Client: The target is a plasmid stabilization protein from Morganellaceae: MITISWEETAQTDREKIYLYFFEQAGLLLADEIDAKFVEMAELLKVTPYAGIKARNSPDERYRKLVVPHFPFIMLYRYDEDMENIKILRILHTARRIAGLF

The starting nanobody, numbered sequentially, is: DVQLVESGGGLVQAGGSLRLSCAASGFTFSSYAMYWGRQAPGKGREWVSGINRDGDFTAYASSVKGRFTISRDNAKNTLYLQMNNLKPEDTALYYCARLHEDSSGRLTFYWGQGTQVTVSS

The two are predicted to dock like this:
Amino acid sequence: MITISWEETAQTDREKIYLYFFEQAGLLLADEIDAKFVEMAELLKVTPYAGIKARNSPDERYRKLVVPHFPFIMLYRYDEDMENIKILRILHTARRIAGLF
Amino acid sequence: DVQLVESGGGLVQAGGSLRLSCAASGFTFSSYAMYWGRQAPGKGREWVSGINRDGDFTAYASSVKGRFTISRDNAKNTLYLQMNNLKPEDTALYYCARLHEDSSGRLTFYWGQGTQVTVSS
């Protein structure tokens, strides 16, 4: 059974995004966006290869998943042996991910 | 036990200032984003301001932006709200809140008991 864990950096990303949309658009949109992140993480339990390989990453276990309807990607690592997906970052789609590893 | 204890409320004239404090215990304060919310008589609870765990990113409701300042002292496990240029519409019970994950993984709030702020015209 695949488990999801969130790295501290990914939780920090979630919090900053939540605060940002809370200020810019109000709680309803902030909640909707965060709910989408959780939904996409749950998708990875069923379809762990749904993301594409992350360029400039240490190996093929690092993947990025586009979040529908919002300008974010979720950077994750799937460990087949441990049956674990670790959400590493949530980034704006225009951000370079080189050097994040 | 998680405890959030607000203080510093009171009666103040319009145009005045107050500083609210929230003493946190029972958890690692520096690991959590923190918020202030308020509830006016006959209204639902609304958010006021938020701050991330390191204190380097803050957010404000449009009604308080430029007048209120959120801050935190992680060494003292204390959250603050400096309220300047207070208006009668700021009259409310003010709550501090911790942002955390519920059992389904969604972000949600744990609320304190509140401190009353009353602004007279």

Consultant: Every structure and binding effect here is computed, so treat each as a plausible guess rather than a measurement.

Client: The first variant is G50→W/S104→I. Binder G50, in CDR2, grazes target L19 and F22, while S104, in CDR3, just reaches target V38.

Consultant: The calculation disfavors it and finds no reliable pose. The larger side chains may crowd the interface, but neither can be singled out.

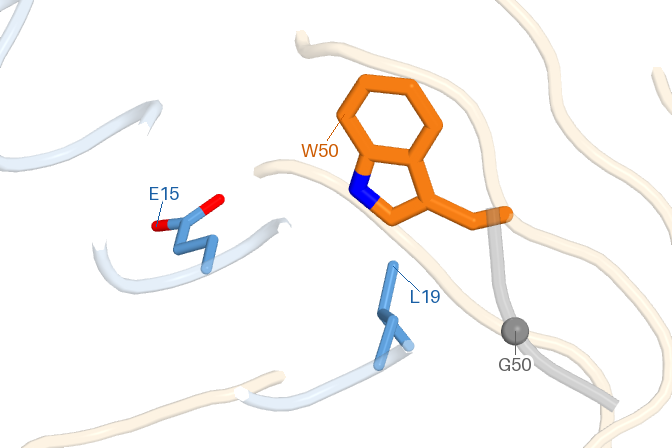
G50→W near target E15 and L19, with the old side chain gray, the new one orange and target residues blue. In every panel, a dashed line is a polar contact in that particular model; the text follows the consensus of the predictions, so the two can differ.

Client: What about F57→Y? This CDR2 ring lies against target K16, L19 and Y20.

Consultant: The modelled interaction gets weaker, and the nanobody's placement becomes uncertain. In this setting, the added hydroxyl may sit awkwardly against largely nonpolar surfaces.

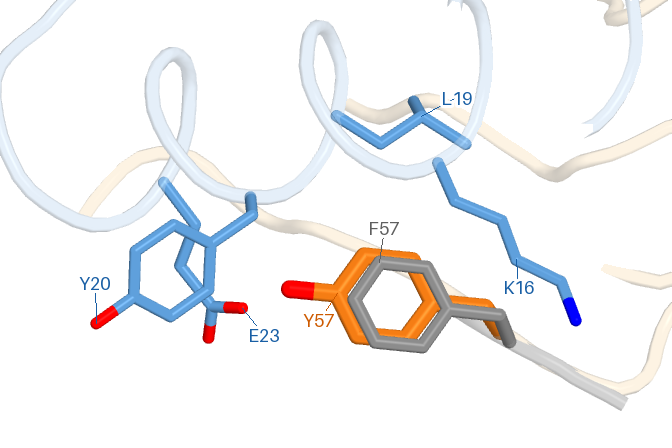
F57→Y with target K16, L19, Y20 and E23.

Client: In CDR3, L107 nestles against target R14, Y18 and D34. What does L107→S do?

Consultant: It is predicted to impair binding. No dependable pose emerges, but small, polar serine presumably cannot cover the target's aromatic ring and arginine stem as leucine does.

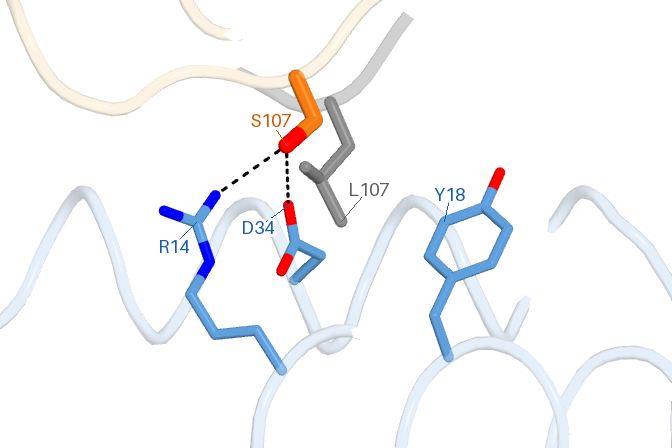
L107→S with target R14, Y18 and D34.

Client: And L107→V, at that same patch?

Consultant: That is strongly disfavored by the calculation, with no settled pose. Valine is hydrophobic but shorter and branched nearer the backbone, so reach and shape probably matter.

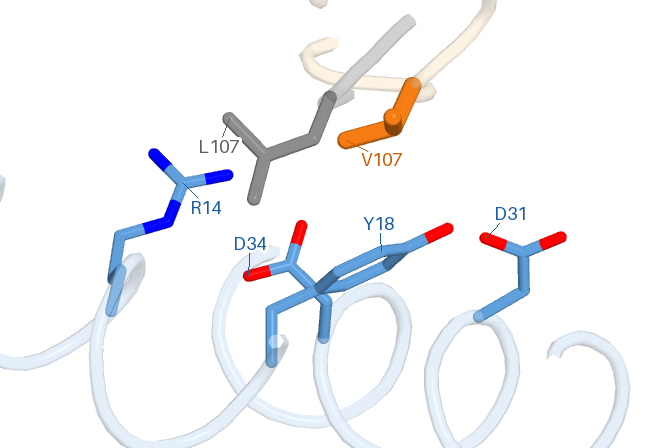
L107→V with target R14, Y18, D31 and D34.

Client: G50→V/R53→H changes the glycine beside target L19 and F22, plus a CDR2 arginine that forms salt bridges with target E8 and E15.

Consultant: The modelled interaction gets much weaker, leaving no trustworthy contacts. Short, mostly neutral histidine likely suits those glutamates poorly, though valine may also contribute.

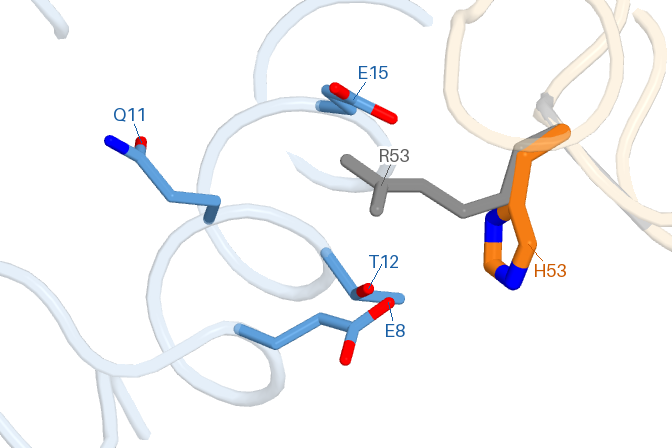
R53→H with target E8, Q11, T12 and E15, the variant overlaid on the earlier pose.

Client: How does L107→E fare, replacing the leucine between target R14, Y18 and D34?

Consultant: It is predicted to impair binding severely, and the pose is unresolved. Glutamate could in principle pair with target R14, but repulsion from D34 and lost hydrophobic contact may outweigh that.

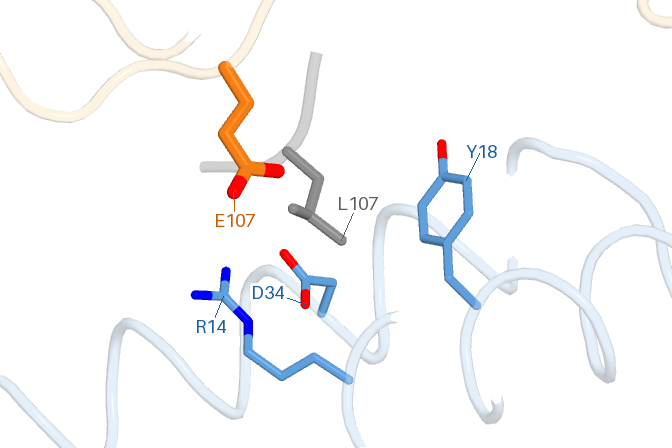
L107→E with target R14, Y18 and D34, the variant overlaid on the earlier pose.

Client: A33→V/Y35→H alters CDR1, where A33 touches target E15 and Y35 rests on target Y18, L19 and F22.

Consultant: The pair is disfavored by the calculation and lacks a convincing pose. Histidine may cover that hydrophobic patch less well, or valine may crowd target E15.

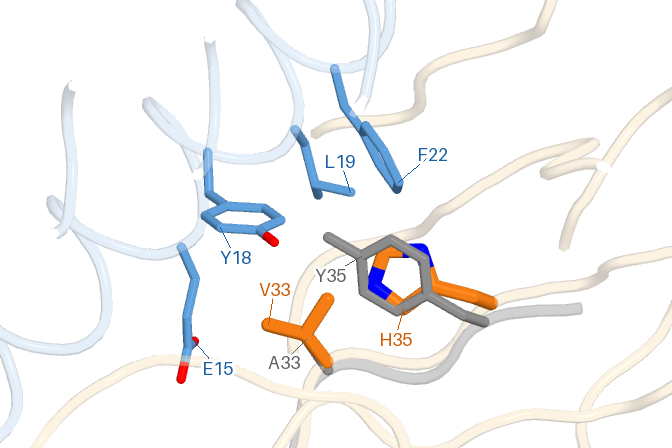
A33→V/Y35→H with target E15, Y18, L19 and F22.

Client: What of R53→F/L107→I? The arginine pairs with target E8 and E15, and the leucine meets target R14, Y18 and D34.

Consultant: The modelled interaction weakens sharply, with no clear binding mode. Lost charge pairing and altered branching are both plausible causes.

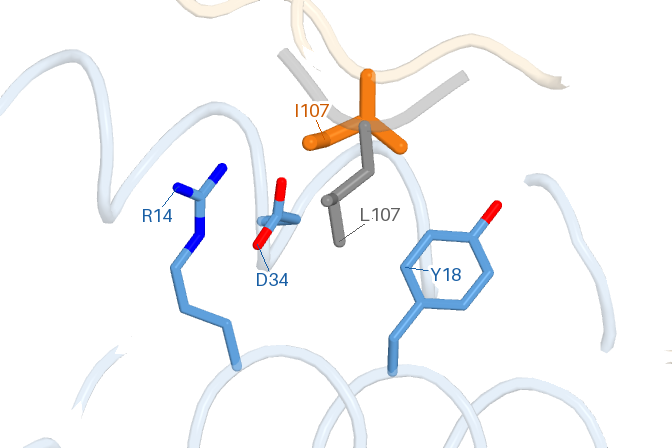
L107→I with target R14, Y18 and D34.

Client: N52, in CDR2, only brushes target K16 and L19. What happens with N52→Y?

Consultant: Predicted binding is about unchanged, so the starting design remains the current lead. Tyrosine hydrogen-bonds to target T12 and lies against T12, E15, K16 and L19. Meanwhile, binder Y60 loses its backbone hydrogen bond to target E23, perhaps offsetting the gain.

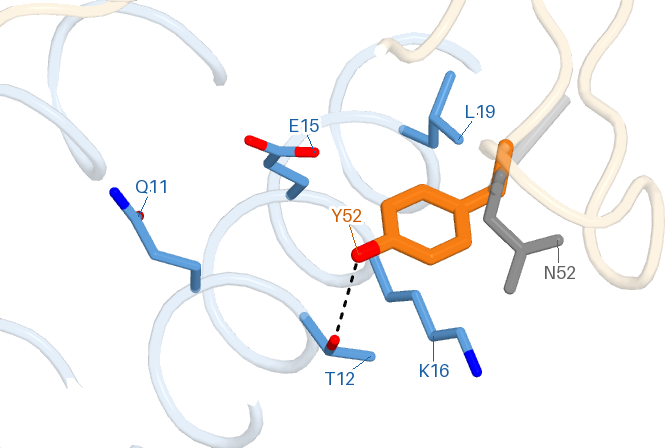
N52→Y with target Q11, T12, E15, K16 and L19.

Client: R106→S shortens a CDR3 residue that leans on target A35.

Consultant: The calculation disfavors this substitution and cannot place the binder reliably. Serine probably offers too little surface, and the positive charge may also suit nearby target aspartates.

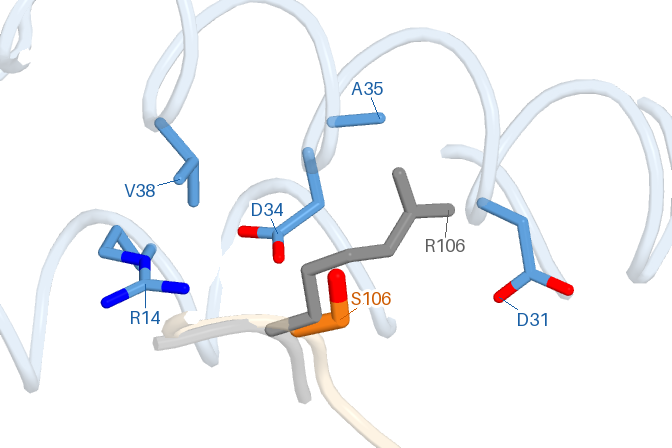
R106→S with target R14, D31, D34, A35 and V38.

Client: And N52→I/L107→S? That replaces the asparagine near target K16 and L19, and the leucine on target R14, Y18 and D34.

Consultant: Binding is predicted to suffer greatly, more than with L107→S alone. Losing leucine likely contributes, but without a credible pose the extra penalty is unexplained.

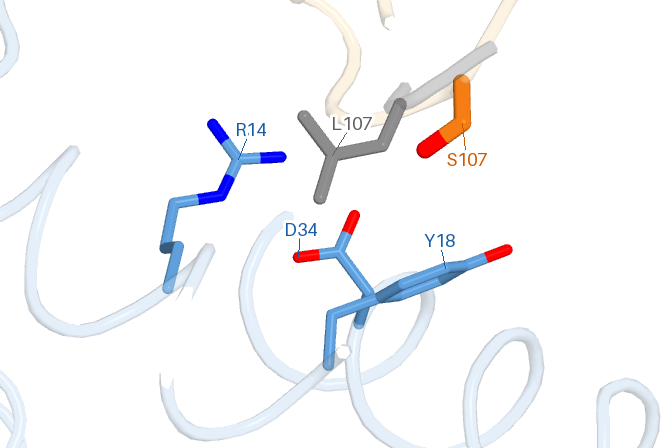
L107→S with target R14, Y18 and D34, the variant overlaid on the earlier pose.

Client: N52→I/F57→Y changes that same asparagine and the ring on target K16, L19 and Y20.

Consultant: This variant is favored by the calculation and becomes the current lead. I52 sits against target E15 and K16, while Y57 keeps target K16 and L19 but leaves Y20. Binder R53 gains packing and a backbone hydrogen bond with target E15, and binder F109 meets target F22. Since F57→Y alone is disfavored, the benefit probably comes from isoleucine or from the combination.

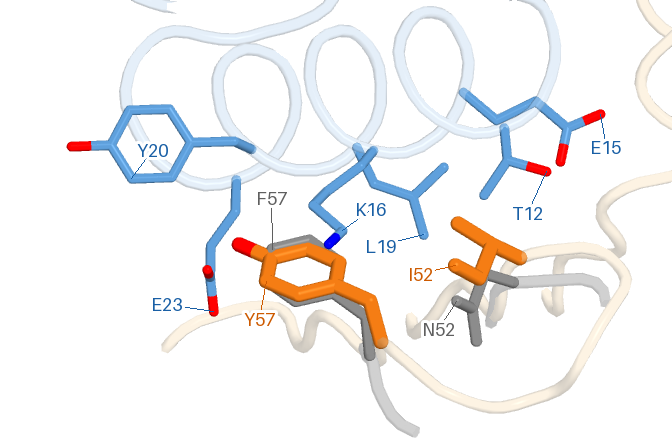
N52→I/F57→Y with target T12, E15, K16, L19, Y20 and E23.

Client: From there, what about Y57→F/L107→T? The tyrosine contacts target K16 and L19, and the leucine still contacts target R14, Y18 and D34.

Consultant: The modelled interaction gets far weaker, and its geometry is uncertain. Earlier results make losing leucine the likelier cause, although the reversion could contribute.

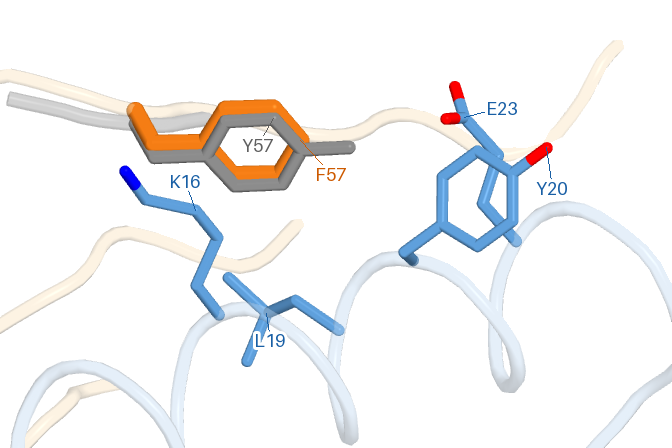
Y57→F with target K16, L19, Y20 and E23, the variant overlaid on the earlier pose.

Client: E101→I/F109→L is in CDR3. E101 has a hydrogen bond to target Q11 and a salt bridge to R14, while binder F109 touches target F22.

Consultant: Together they are predicted to impair binding. I101 merely rests against target Q11, L109 has no consistent contact, and binder R53 loses its packing and backbone hydrogen bond with target E15. Either the polar or the aromatic losses could be responsible.

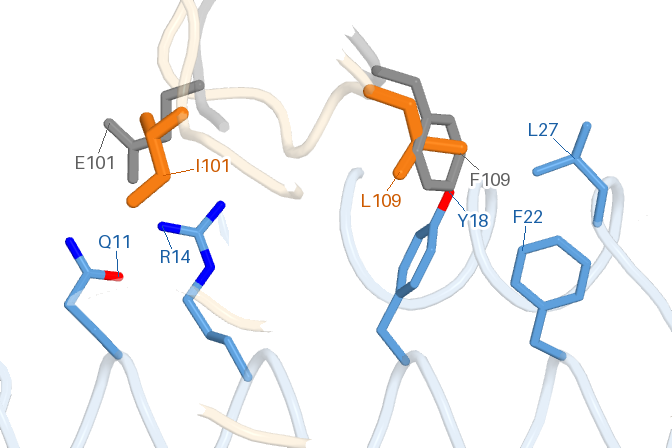
E101→I/F109→L with target Q11, R14, Y18, F22 and L27.

Client: What does G50→W do alone? In the current lead, the glycine just skims target L19.

Consultant: The calculation disfavors it. Tryptophan reaches target K16 and L19, and binder L107 adds contact with target E15 and a backbone hydrogen bond to D34. However, binder A33 and I52 lose target E15, and binder Y35 loses target Y18. The bulky ring seems to displace existing packing.

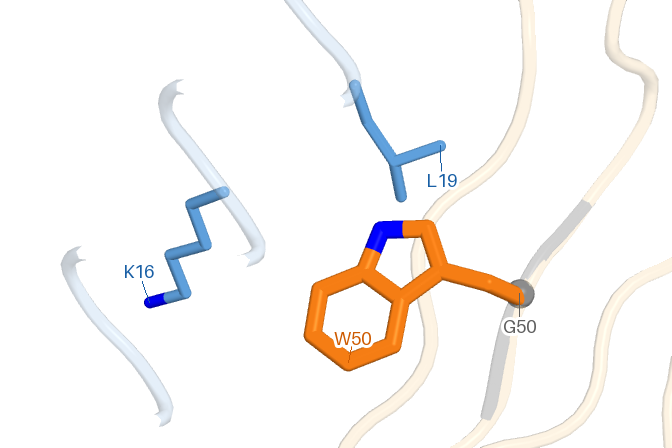
G50→W with target K16 and L19, the old binder overlaid on the new pose.

Client: E101→Q neutralizes the glutamate that engages target Q11 and R14.

Consultant: The modelled interaction gets weaker. Glutamine hydrogen-bonds to both, and binder I52 gains contact with target L19, but the salt bridge is gone. That suggests the charge itself matters.

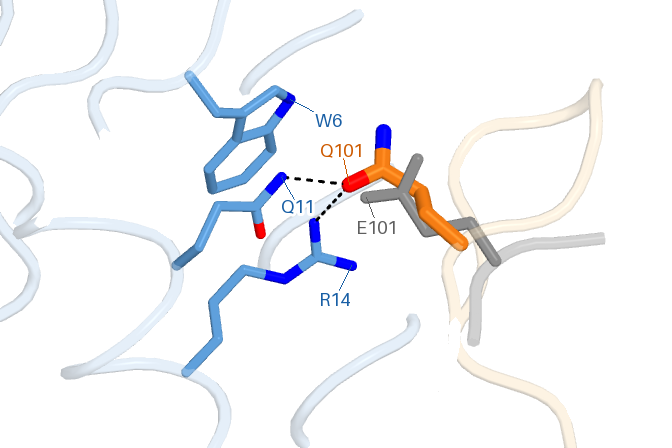
E101→Q with target W6, Q11 and R14.

Client: And L99→Q, where the CDR3 leucine presses on target Y18?

Consultant: It is predicted to improve binding and is carried into the current lead. Glutamine only lightly contacts target E15 and Y18, and binder F109 loses target F22, so the contacts don't explain the gain. A polar side chain may simply be more comfortable beside the target's glutamate.

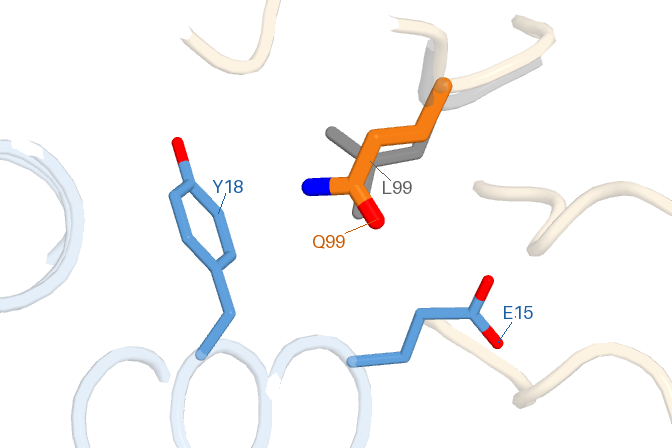
L99→Q with target E15 and Y18.

Client: A33→K puts a positive charge where alanine touches target E15.

Consultant: The calculation heavily disfavors it, yielding no reliable pose. Despite the complementary charge, there is probably too little room for lysine.

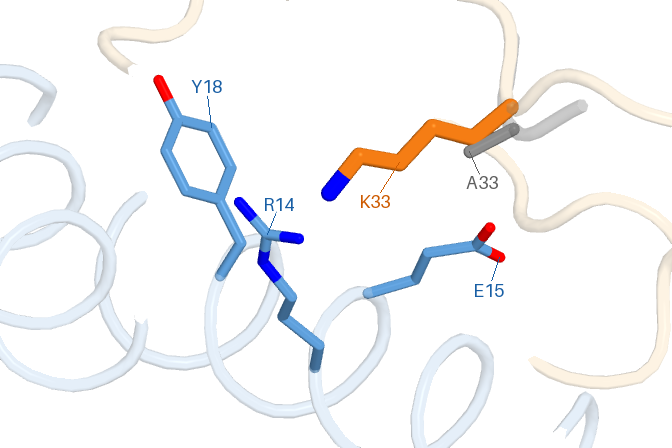
A33→K with target R14, E15 and Y18.

Client: How about Y57→F/L107→V, changing the tyrosine on target K16 and L19 and the leucine on target R14, Y18 and D34?

Consultant: This variant is predicted to impair binding. F57 regains target Y20 and binder I52 adds target L19, but V107 keeps only target Y18, and binder E101 loses its hydrogen bond to target Q11. Valine's shorter reach is the likely problem, consistent with its earlier result alone.

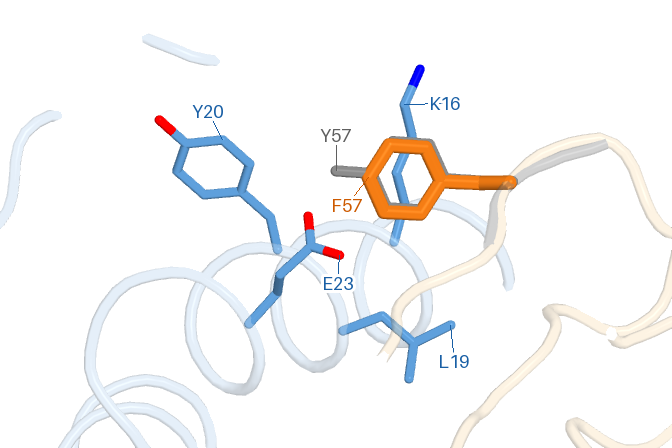
Y57→F with target K16, L19, Y20 and E23.

Client: Which design comes out best overall?

Consultant: The one carrying N52→I/F57→Y/L99→Q. The calculation favors it strongly over the start, with moderate confidence in its interface. Its sequence is: DVQLVESGGGLVQAGGSLRLSCAASGFTFSSYAMYWGRQAPGKGREWVSGIIRDGDYTAYASSVKGRFTISRDNAKNTLYLQMNNLKPEDTALYYCARQHEDSSGRLTFYWGQGTQVTVSS

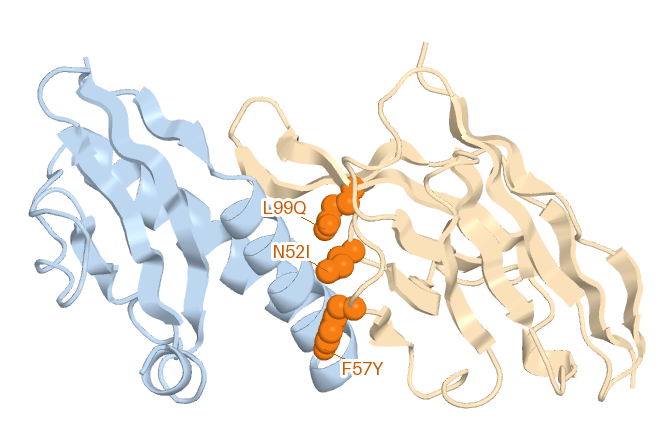
The final complex, with the target pale blue, the binder pale orange and the side chains changed by N52→I/F57→Y/L99→Q as orange spheres.

Client: So what does this target want from a binder?

Consultant: The predictions favor hydrophobic cover for the target's helical patch of Y18, L19, F22 and L27, supplied by binder Y35, W47, A59 and F109. Leucine at binder position 107 spans target R14, Y18 and D34, and every variant replacing it is disfavored.

Around that patch, they favor complementary charges: binder R53 with target E15, binder E101 with target R14, and the untested binder K65 with target E23. They also favor keeping binder R106, pairing I52 with Y57 over target E15, K16 and L19, and placing polar glutamine at 99.

On the binder, they argue against enlarging A33 or G50, neutralizing R53 or E101, and assuming that extra contacts help when they displace existing ones.